# A nanobody against HigB: reworking the loops over a sheet, a helix and the tail

The surface covered by this binder is mixed. A greasy strand runs through the middle of it, an acidic stretch of helix lies to one side, and the chain's C-terminal end, with a tryptophan and a leucine, completes the patch. It belongs to the bacterial mRNA interferase HigB, the toxin of a toxin-antitoxin pair. The binder is a nanobody (VHH), and it reaches the patch mostly through its three CDR loops. Numbering is sequential along each chain, not an antibody scheme.

Target, HigB: MRIIKAATIREMAHDHPRAEMALVRWLRISKAARWRHLAEVRTAFRAADEVKVASGRTVVVFNIGGNKNRLIAAIHYNMGKLYVLGFMSHREYSLDRWKESL

Starting binder: DVQLQESGGGSVQAGGSLTLSCTASGLTSSIVNMGWYRQAPGKERELIATIIPPGPPKYKDSVQGRFIITRDNTGDNTKSTVTLQMNRLKPEDTAVYYCNTVGISRFRHTWGQGTRVTVSS

A model of the two together, with the target as the first chain:
Amino acid sequence: MRIIKAATIREMAHDHPRAEMALVRWLRISKAARWRHLAEVRTAFRAADEVKVASGRTVVVFNIGGNKNRLIAAIHYNMGKLYVLGFMSHREYSLDRWKESL
Amino acid sequence: DVQLQESGGGSVQAGGSLTLSCTASGLTSSIVNMGWYRQAPGKERELIATIIPPGPPKYKDSVQGRFIITRDNTGDNTKSTVTLQMNRLKPEDTAVYYCNTVGISRFRHTWGQGTRVTVSS
Repeated sequence: MRIIKAATIREMAHDHPRAEMALVRWLRISKAARWRHLAEVRTAFRAADEVKVASGRTVVVFNIGGNKNRLIAAIHYNMGKLYVLGFMSHREYSLDRWKESL
Repeated sequence: DVQLQESGGGSVQAGGSLTLSCTASGLTSSIVNMGWYRQAPGKERELIATIIPPGPPKYKDSVQGRFIITRDNTGDNTKSTVTLQMNRLKPEDTAVYYCNTVGISRFRHTWGQGTRVTVSS
């Protein structure tokens, strides 16, 4: 997948040092992948889930570092593009307020 | 340490136009959202316009077709400018207008100081 933007993942690793190894792994796998639907995403990231947000867009949520963090992405499967939209703790994610910003 | 600088507020008669501007600086290229909120006297702050690449702008129904949000990321990844073109202004558009960003890495709102818009009949 073309990651938009890989630089954002490096920033996340800087801001969240404990998630760095998991973020680097996520970036490597996602860049090499050619996902066409969620089922293929789940072969690499079993806990990946689709969530509908306030804009009416559907995003994909990834577990990073086990249950500690969530990475939010928009995936354009037909274009082979993945847009990094957000990163937050499991606690912040569970409050559901992040959906109102997307 | 994102900083927001708003400008363009003022007084205008009903039917008039204003252009608000907001420059976000100290960006790390990692904002998902830039937008405008407003707060009328005695009311809660409300989202009126937002832009999230790659999607189209989103507007509150009361301003749809009258307001136009645009975003310019010219130059480097550390600065972004958002403009709100406000047309056919009504007295009910009177409010303090706030620029806003949402960061990707920390996913937090950052607010400007606000700029006052007064629309007289």

In the starting model, binder I104 and F107 (CDR3) covered the greasy part: I104 lay on target T8, V84, L85 and G86 and paired backbone to backbone with F87, while F107 sat among G86, M88, W98, S101 and L102. Binder S105 and R106 faced the acidic D15, and S30 (CDR1) hydrogen-bonded to E11. In CDR2, I52 touched L102, P54 touched Y83 and K58 rested on S55.

Structures and outcomes alike are computed; nothing here has been tested at the bench. In each round, changes were made to the best design so far, called the reference.

## G55E, I104L and F107Y

If G55E, I104L and F107Y were introduced together, binding was predicted to weaken greatly, so the starting design stayed the reference. G55 (CDR2) had only grazed target R57, but I104 and F107 were central to the greasy contact. The model gave no pose clear enough to show what the new side chains did. F107Y put a polar hydroxyl into a largely nonpolar site, which may have hurt, but with three changes made at once none can be singled out.

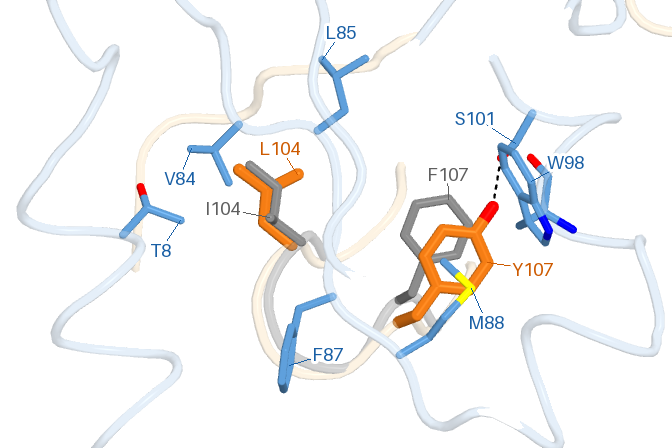
Close-up of I104L and F107Y near target T8, V84, L85, F87, M88, W98 and S101, with old side chains gray, new ones orange and target residues blue. Dashes in these pictures mark polar contacts in a single prediction; the text counts only contacts that most of the models share.

## S105T

Following S105T, the binder was predicted to bind less tightly, and the reference was kept. S105 (CDR3) had touched target E11 and M12, hydrogen-bonded to D15, and used its backbone to bond H16. T105 kept all of this except the H16 bond. Over in CDR1, V32 lost L85 and L102, and N33 lost its bond to the backbone of S101. The likely reason is that threonine's extra methyl group, small as it is, was enough to unsettle a close fit.

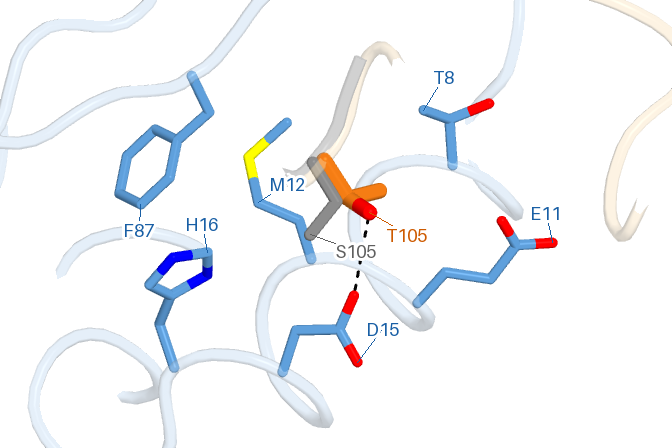
Close-up of S105T near target T8, E11, M12, D15, H16 and F87.

## F107L

Here F107L was examined alone, and predicted binding was strongly diminished by it. The reference did not change. L107 still reached target G86, M88, W98 and L102, and its backbone gained a bond to S101. The losses were elsewhere: S105 no longer bonded D15 or touched M12, and V32 left L102. Leucine is smaller than phenylalanine and lacks its ring, so it probably filled this site less well in this particular design.

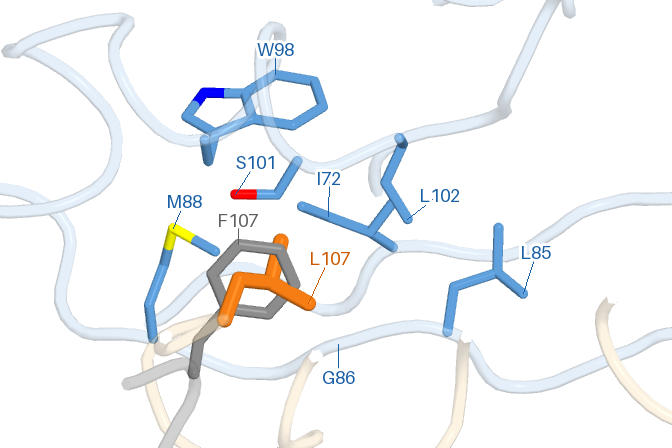
Close-up of F107L near target I72, L85, G86, M88, W98, S101 and L102.

## P53L, P54G and H109Q

The effect of P53L, P54G and H109Q on target engagement was a predicted improvement, and the trio became the new reference. In CDR2, L53 came near target I4, T8 and Y83, while G54 gave up the packing that P54 had made on Y83. In CDR3, Q109 kept the hydrogen bond to S101 and added packing on it. CDR1 shifted too: I31 now touched T8 and E11, and N33 bonded the backbone of L85, though S30 lost E11 and V32 lost L85 and L102. Replacing two prolines may have let CDR2 settle differently, but the round could not divide the credit.

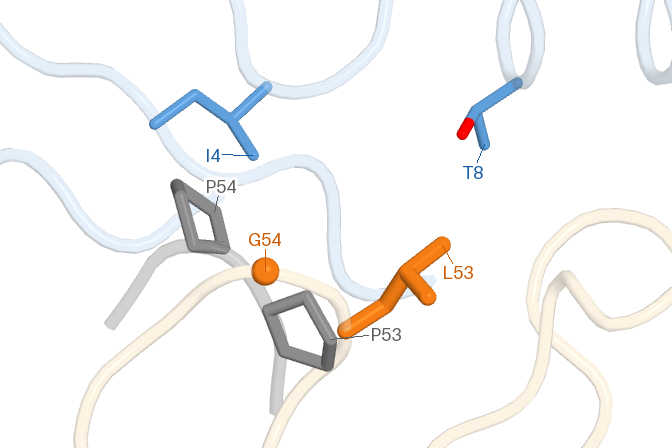
Close-up of P53L and P54G near target I4 and T8, with the old binder laid onto the new pose.

## I52Y and Q109N

For I52Y with Q109N, the model's verdict was "probably a worse binder", and neither change was carried forward. On contacts alone this is surprising. I52 (CDR2) had rested on target Y83 and L85; Y52 kept both, added A74 and R57, and hydrogen-bonded to R57. N109 held its bond to S101 but lost the packing there, as might be expected of a shorter side chain. I31 also came away from T8 and E11. The contacts do not settle which change did the harm.

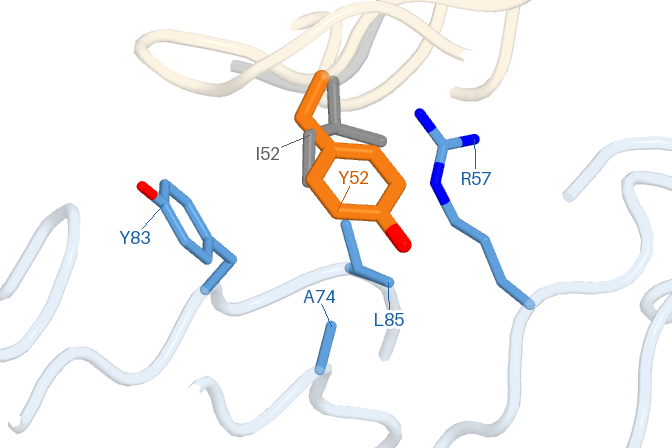
Close-up of I52Y near target R57, A74, Y83 and L85.

## G54N and F107I

If G54N and F107I were introduced, binding was predicted to weaken greatly, and the reference stood. G54 had only skimmed target I4 and Y83, whereas F107 still filled the site formed by G86, M88, W98, S101 and L102. No reliable pose came back, so the new contacts are unknown. Isoleucine is greasy enough for the site but has a different shape from phenylalanine, and asparagine brings bulk where glycine had none. Either could have been at fault.

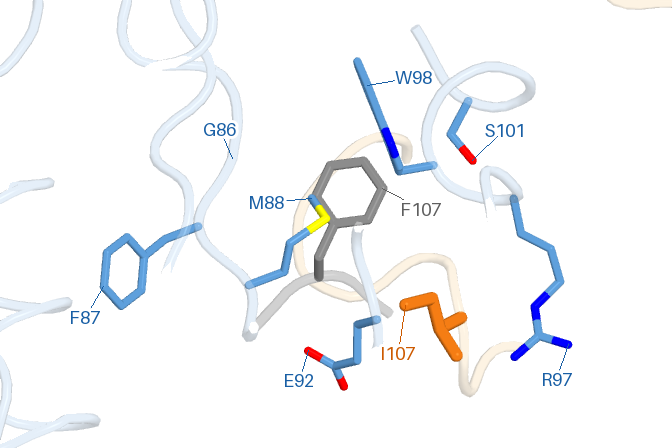
Close-up of F107I near target G86, F87, M88, E92, R97, W98 and S101, with the variant laid onto the earlier design's pose.

## F107L in the L53, G54, Q109 background

Following F107L, now made in the updated reference, the binder was predicted to bind more tightly, and L107 was carried forward. The same change had been strongly unfavorable in the starting design. This time L107 touched target L85 as well as G86, M88, W98 and L102, again with a backbone bond to S101. V32 regained L85, N33 packed on L102 and I104 reached M12, at the cost of I31's contacts with T8 and E11. The inference is that leucine's smaller size suited the site once the surrounding loops had changed.

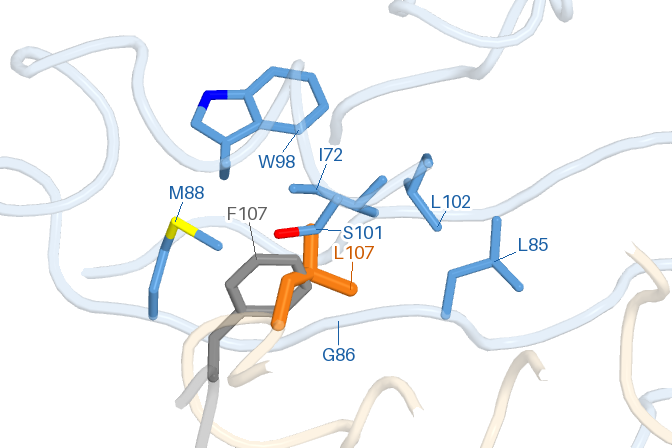
Close-up of F107L in the updated design near target I72, L85, G86, M88, W98, S101 and L102.

## N33R, G55L and S105T

Here N33R, G55L and S105T were examined together, and predicted binding was strongly diminished by them. The reference stayed put. R33 (CDR1) swapped N33's packing on target L102 for contact with S101, including a hydrogen bond to its backbone. L55 packed on R57 and Y83, where G55 had hardly reached. T105, like S105 before it, made only slight contact. Meanwhile L47 lost S55, T50 lost its bond to R57 and I52 lost Y83. The bulkier side chains may have displaced these neighbors.

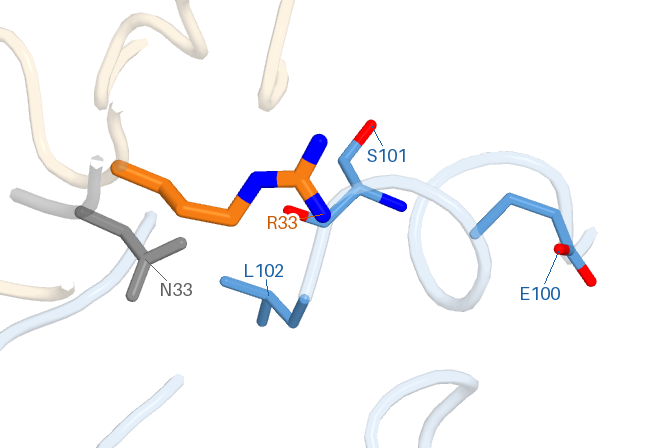
Close-up of N33R near target E100, S101 and L102.

## R106G

The effect of R106G on target engagement was predicted to be negligible, and the reference was left as it was. By this stage R106 (CDR3) formed a salt bridge with target E92, not D15, and its backbone paired with that of F87. G106 lost the salt bridge and kept the backbone pairing, while Y37 in the framework gained a bond to the backbone of E100. The arginine's charge therefore seems to have contributed little here.

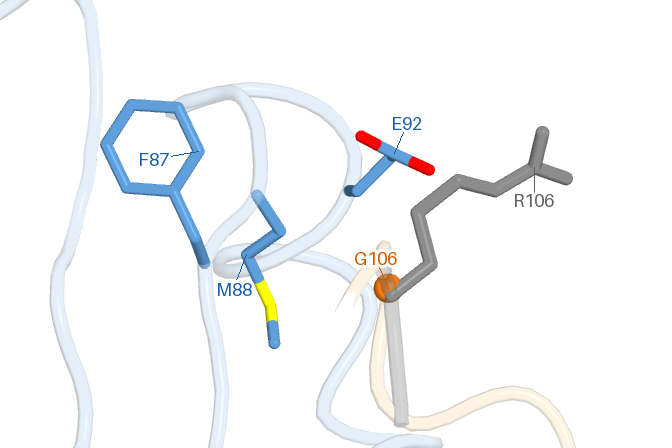
Close-up of R106G near target F87, M88 and E92.

## N33R, G55L and R106G

For N33R, G55L and R106G together, the verdict was "probably a worse binder", and none was kept. R33 and L55 made the same new contacts as before, with S101 and with R57 and Y83, and the same losses returned at L47, T50 and I52. R108 took over a salt bridge with target E92. Since R106G alone had been neutral, suspicion falls on N33R, G55L or both. Either way, the added contacts did not make up for those lost.

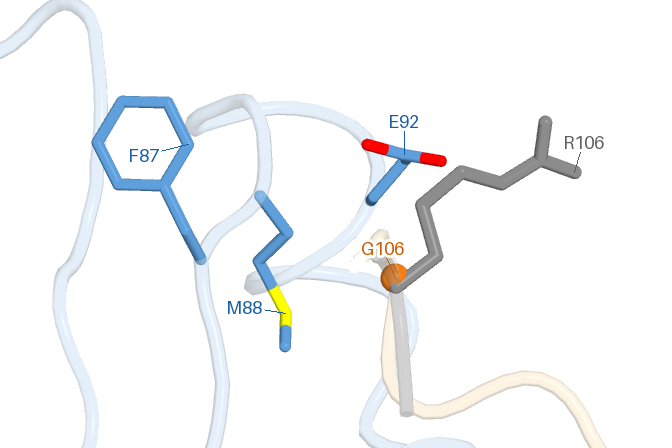
Close-up of R106G, made alongside N33R and G55L, near target F87, M88 and E92.

## L53P and G54P

If L53P and G54P were introduced, restoring the original pair of prolines, binding was predicted to weaken greatly. The reference kept L53 and G54. P54 regained its packing on target Y83, and N33 bonded the backbone of S101, but N33 lost L102, I52 lost Y83 and P56 lost H76. Two rigid prolines probably held CDR2 in a shape that no longer suited the rest of the interface.

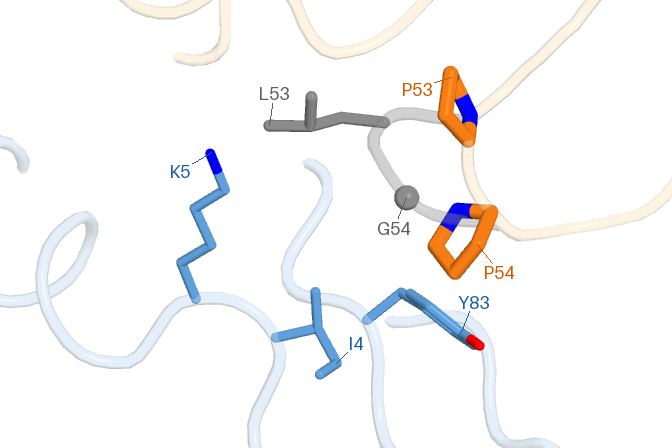
Close-up of L53P and G54P near target I4, K5 and Y83.

## I104V and L107E

Following I104V and L107E, the binder was predicted to bind far less tightly, and the reference did not move. I104 had packed on target T8, M12 and G86 and paired with the backbone of F87; L107 lay among L85, G86, M88, W98 and L102. No dependable pose emerged. A negative charge at 107 would sit poorly among such nonpolar neighbors, a likely cause, though the shorter valine was not tested separately.

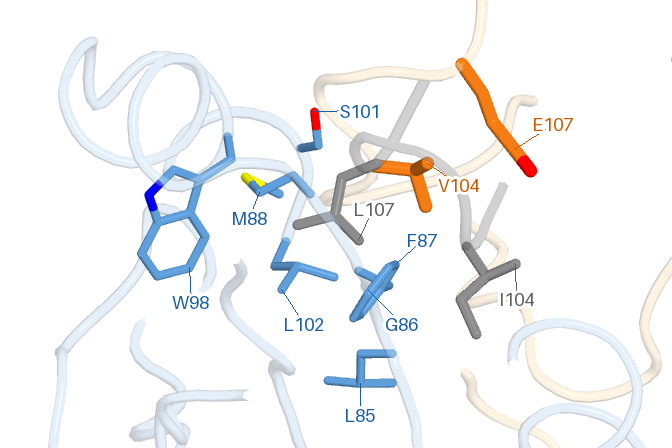
Close-up of I104V and L107E near target L85, G86, F87, M88, W98, S101 and L102, with the variant laid onto the earlier design's pose.

## S30R and R106G

Here S30R and R106G were examined together, and predicted binding was enhanced by them. Both entered the reference. S30 (CDR1) had been making no steady contact; R30 packed on target M12 and formed a salt bridge with D15. G106 again gave up E92 and kept its pairing with F87, and S29 gained a bond to E11. Because R106G alone had been neutral, the gain probably came from S30R, whose positive charge suits this acidic stretch of helix.

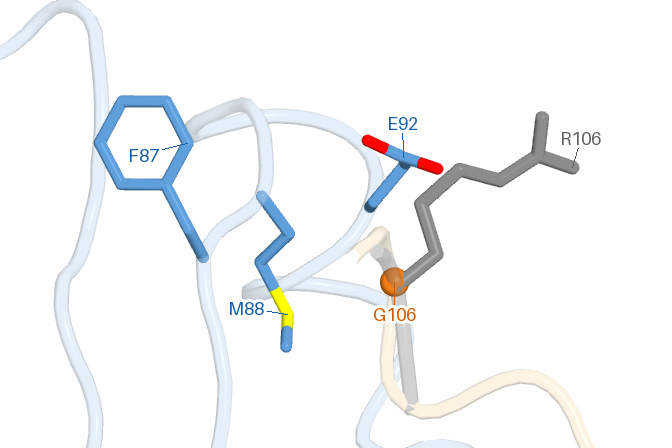
Close-up of R106G, made alongside S30R, near target F87, M88 and E92.

## P56H and L107D

The effect of P56H and L107D on target engagement was a large predicted loss, and the reference was retained. P56 (CDR2) had packed on target Y83 and used its backbone to bond R57, while L107 covered G86, M88, W98 and L102. The pose was too uncertain to read. As with glutamate, aspartate's charge is a plausible problem at 107, but P56H may have contributed.

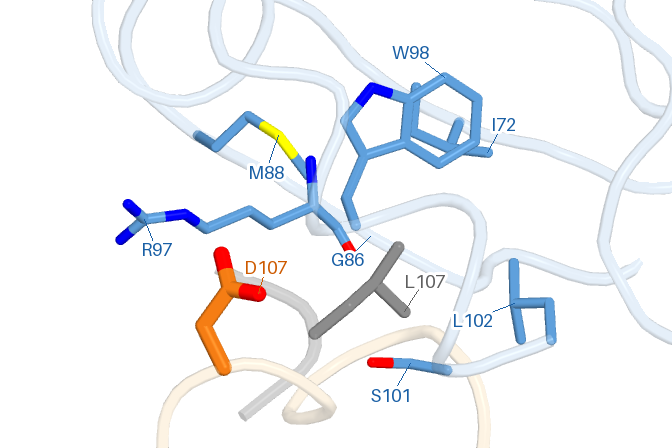
Close-up of L107D near target I72, G86, M88, R97, W98, S101 and L102, with the variant laid onto the earlier design's pose.

## Q109H

For Q109H, the verdict was "probably a worse binder", so Q109 stayed. This change, made alone, restored the starting residue. Q109 had packed on target S101; H109 made no steady contact with the target at all. R30 picked up a salt bridge with E11, which evidently did not compensate. The lost contact with S101 is the simplest explanation.

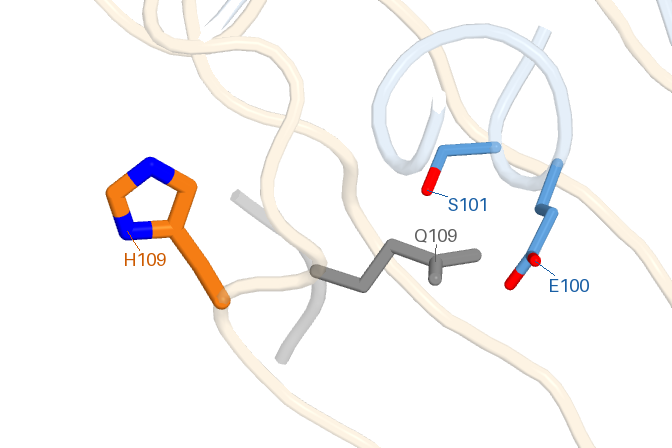
Close-up of Q109H near target E100 and S101.

## P57Y

If P57Y was introduced, binding was predicted to weaken greatly, and the reference stayed unchanged. P57 (CDR2) had come only lightly against target R57. No trustworthy pose was produced, so the contacts cannot explain the drop. Tyrosine is much larger than proline, and the loop may have had no room for it.

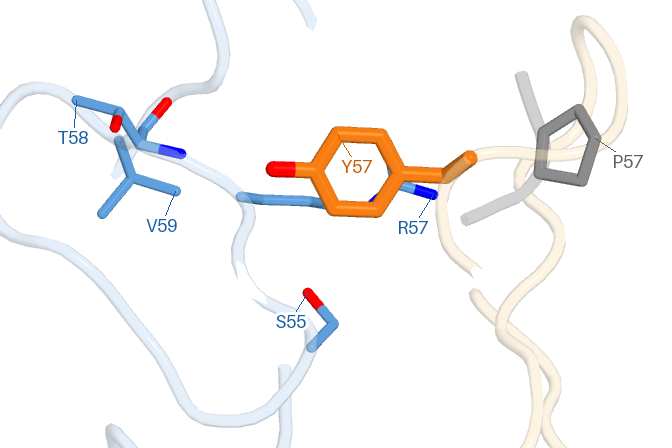
Close-up of P57Y near target S55, R57, T58 and V59, with the variant laid onto the earlier design's pose.

## The final design

The best design overall was the one reached with S30R and R106G. It carries S30R, P53L, P54G, R106G, F107L and H109Q, and is predicted to bind far better than the starting binder.

Final binder: DVQLQESGGGSVQAGGSLTLSCTASGLTSRIVNMGWYRQAPGKERELIATIILGGPPKYKDSVQGRFIITRDNTGDNTKSTVTLQMNRLKPEDTAVYYCNTVGISGLRQTWGQGTRVTVSS

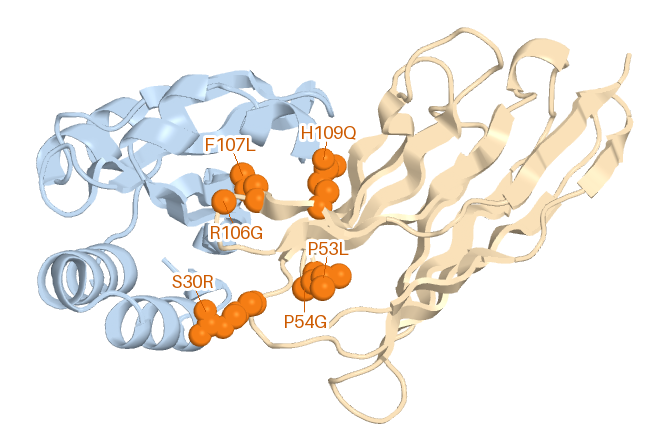
The whole final complex, with the target pale blue, the binder pale orange and the side chains that differ from the start shown as orange spheres.

## What this target wants from a binder

The predictions favor a greasy CDR3 center. Binder I104 lies on target T8, M12 and G86 and pairs with the backbone of F87; both replacements tried there came in losing combinations, so its exact needs remain open. Position 107 wants a nonpolar side chain against M88, W98 and L102, but which one depends on the rest of the binder: phenylalanine was preferred at first, leucine later. Tyrosine, isoleucine, aspartate and glutamate all appeared in designs that fared far worse, always with other changes, and the acids are the easiest to argue against.

Next to that center, a positive charge at position 30 is favored opposite D15, whereas one at 106 facing E92 looked dispensable. At 109, glutamine, in contact with S101, was preferred to histidine; asparagine was tried only alongside I52Y. Serine at 105 was favored over threonine in the starting design.

In CDR2, leucine and glycine at 53 and 54 were favored as a pair over two prolines once the other loops had adapted. Bulk at 57 is best avoided, and N33R with G55L is a poor bet, though the two were never separated. The broader lesson is that a new contact is not automatically a gain: several designs added contacts and were still predicted to bind less well, often while losing others elsewhere.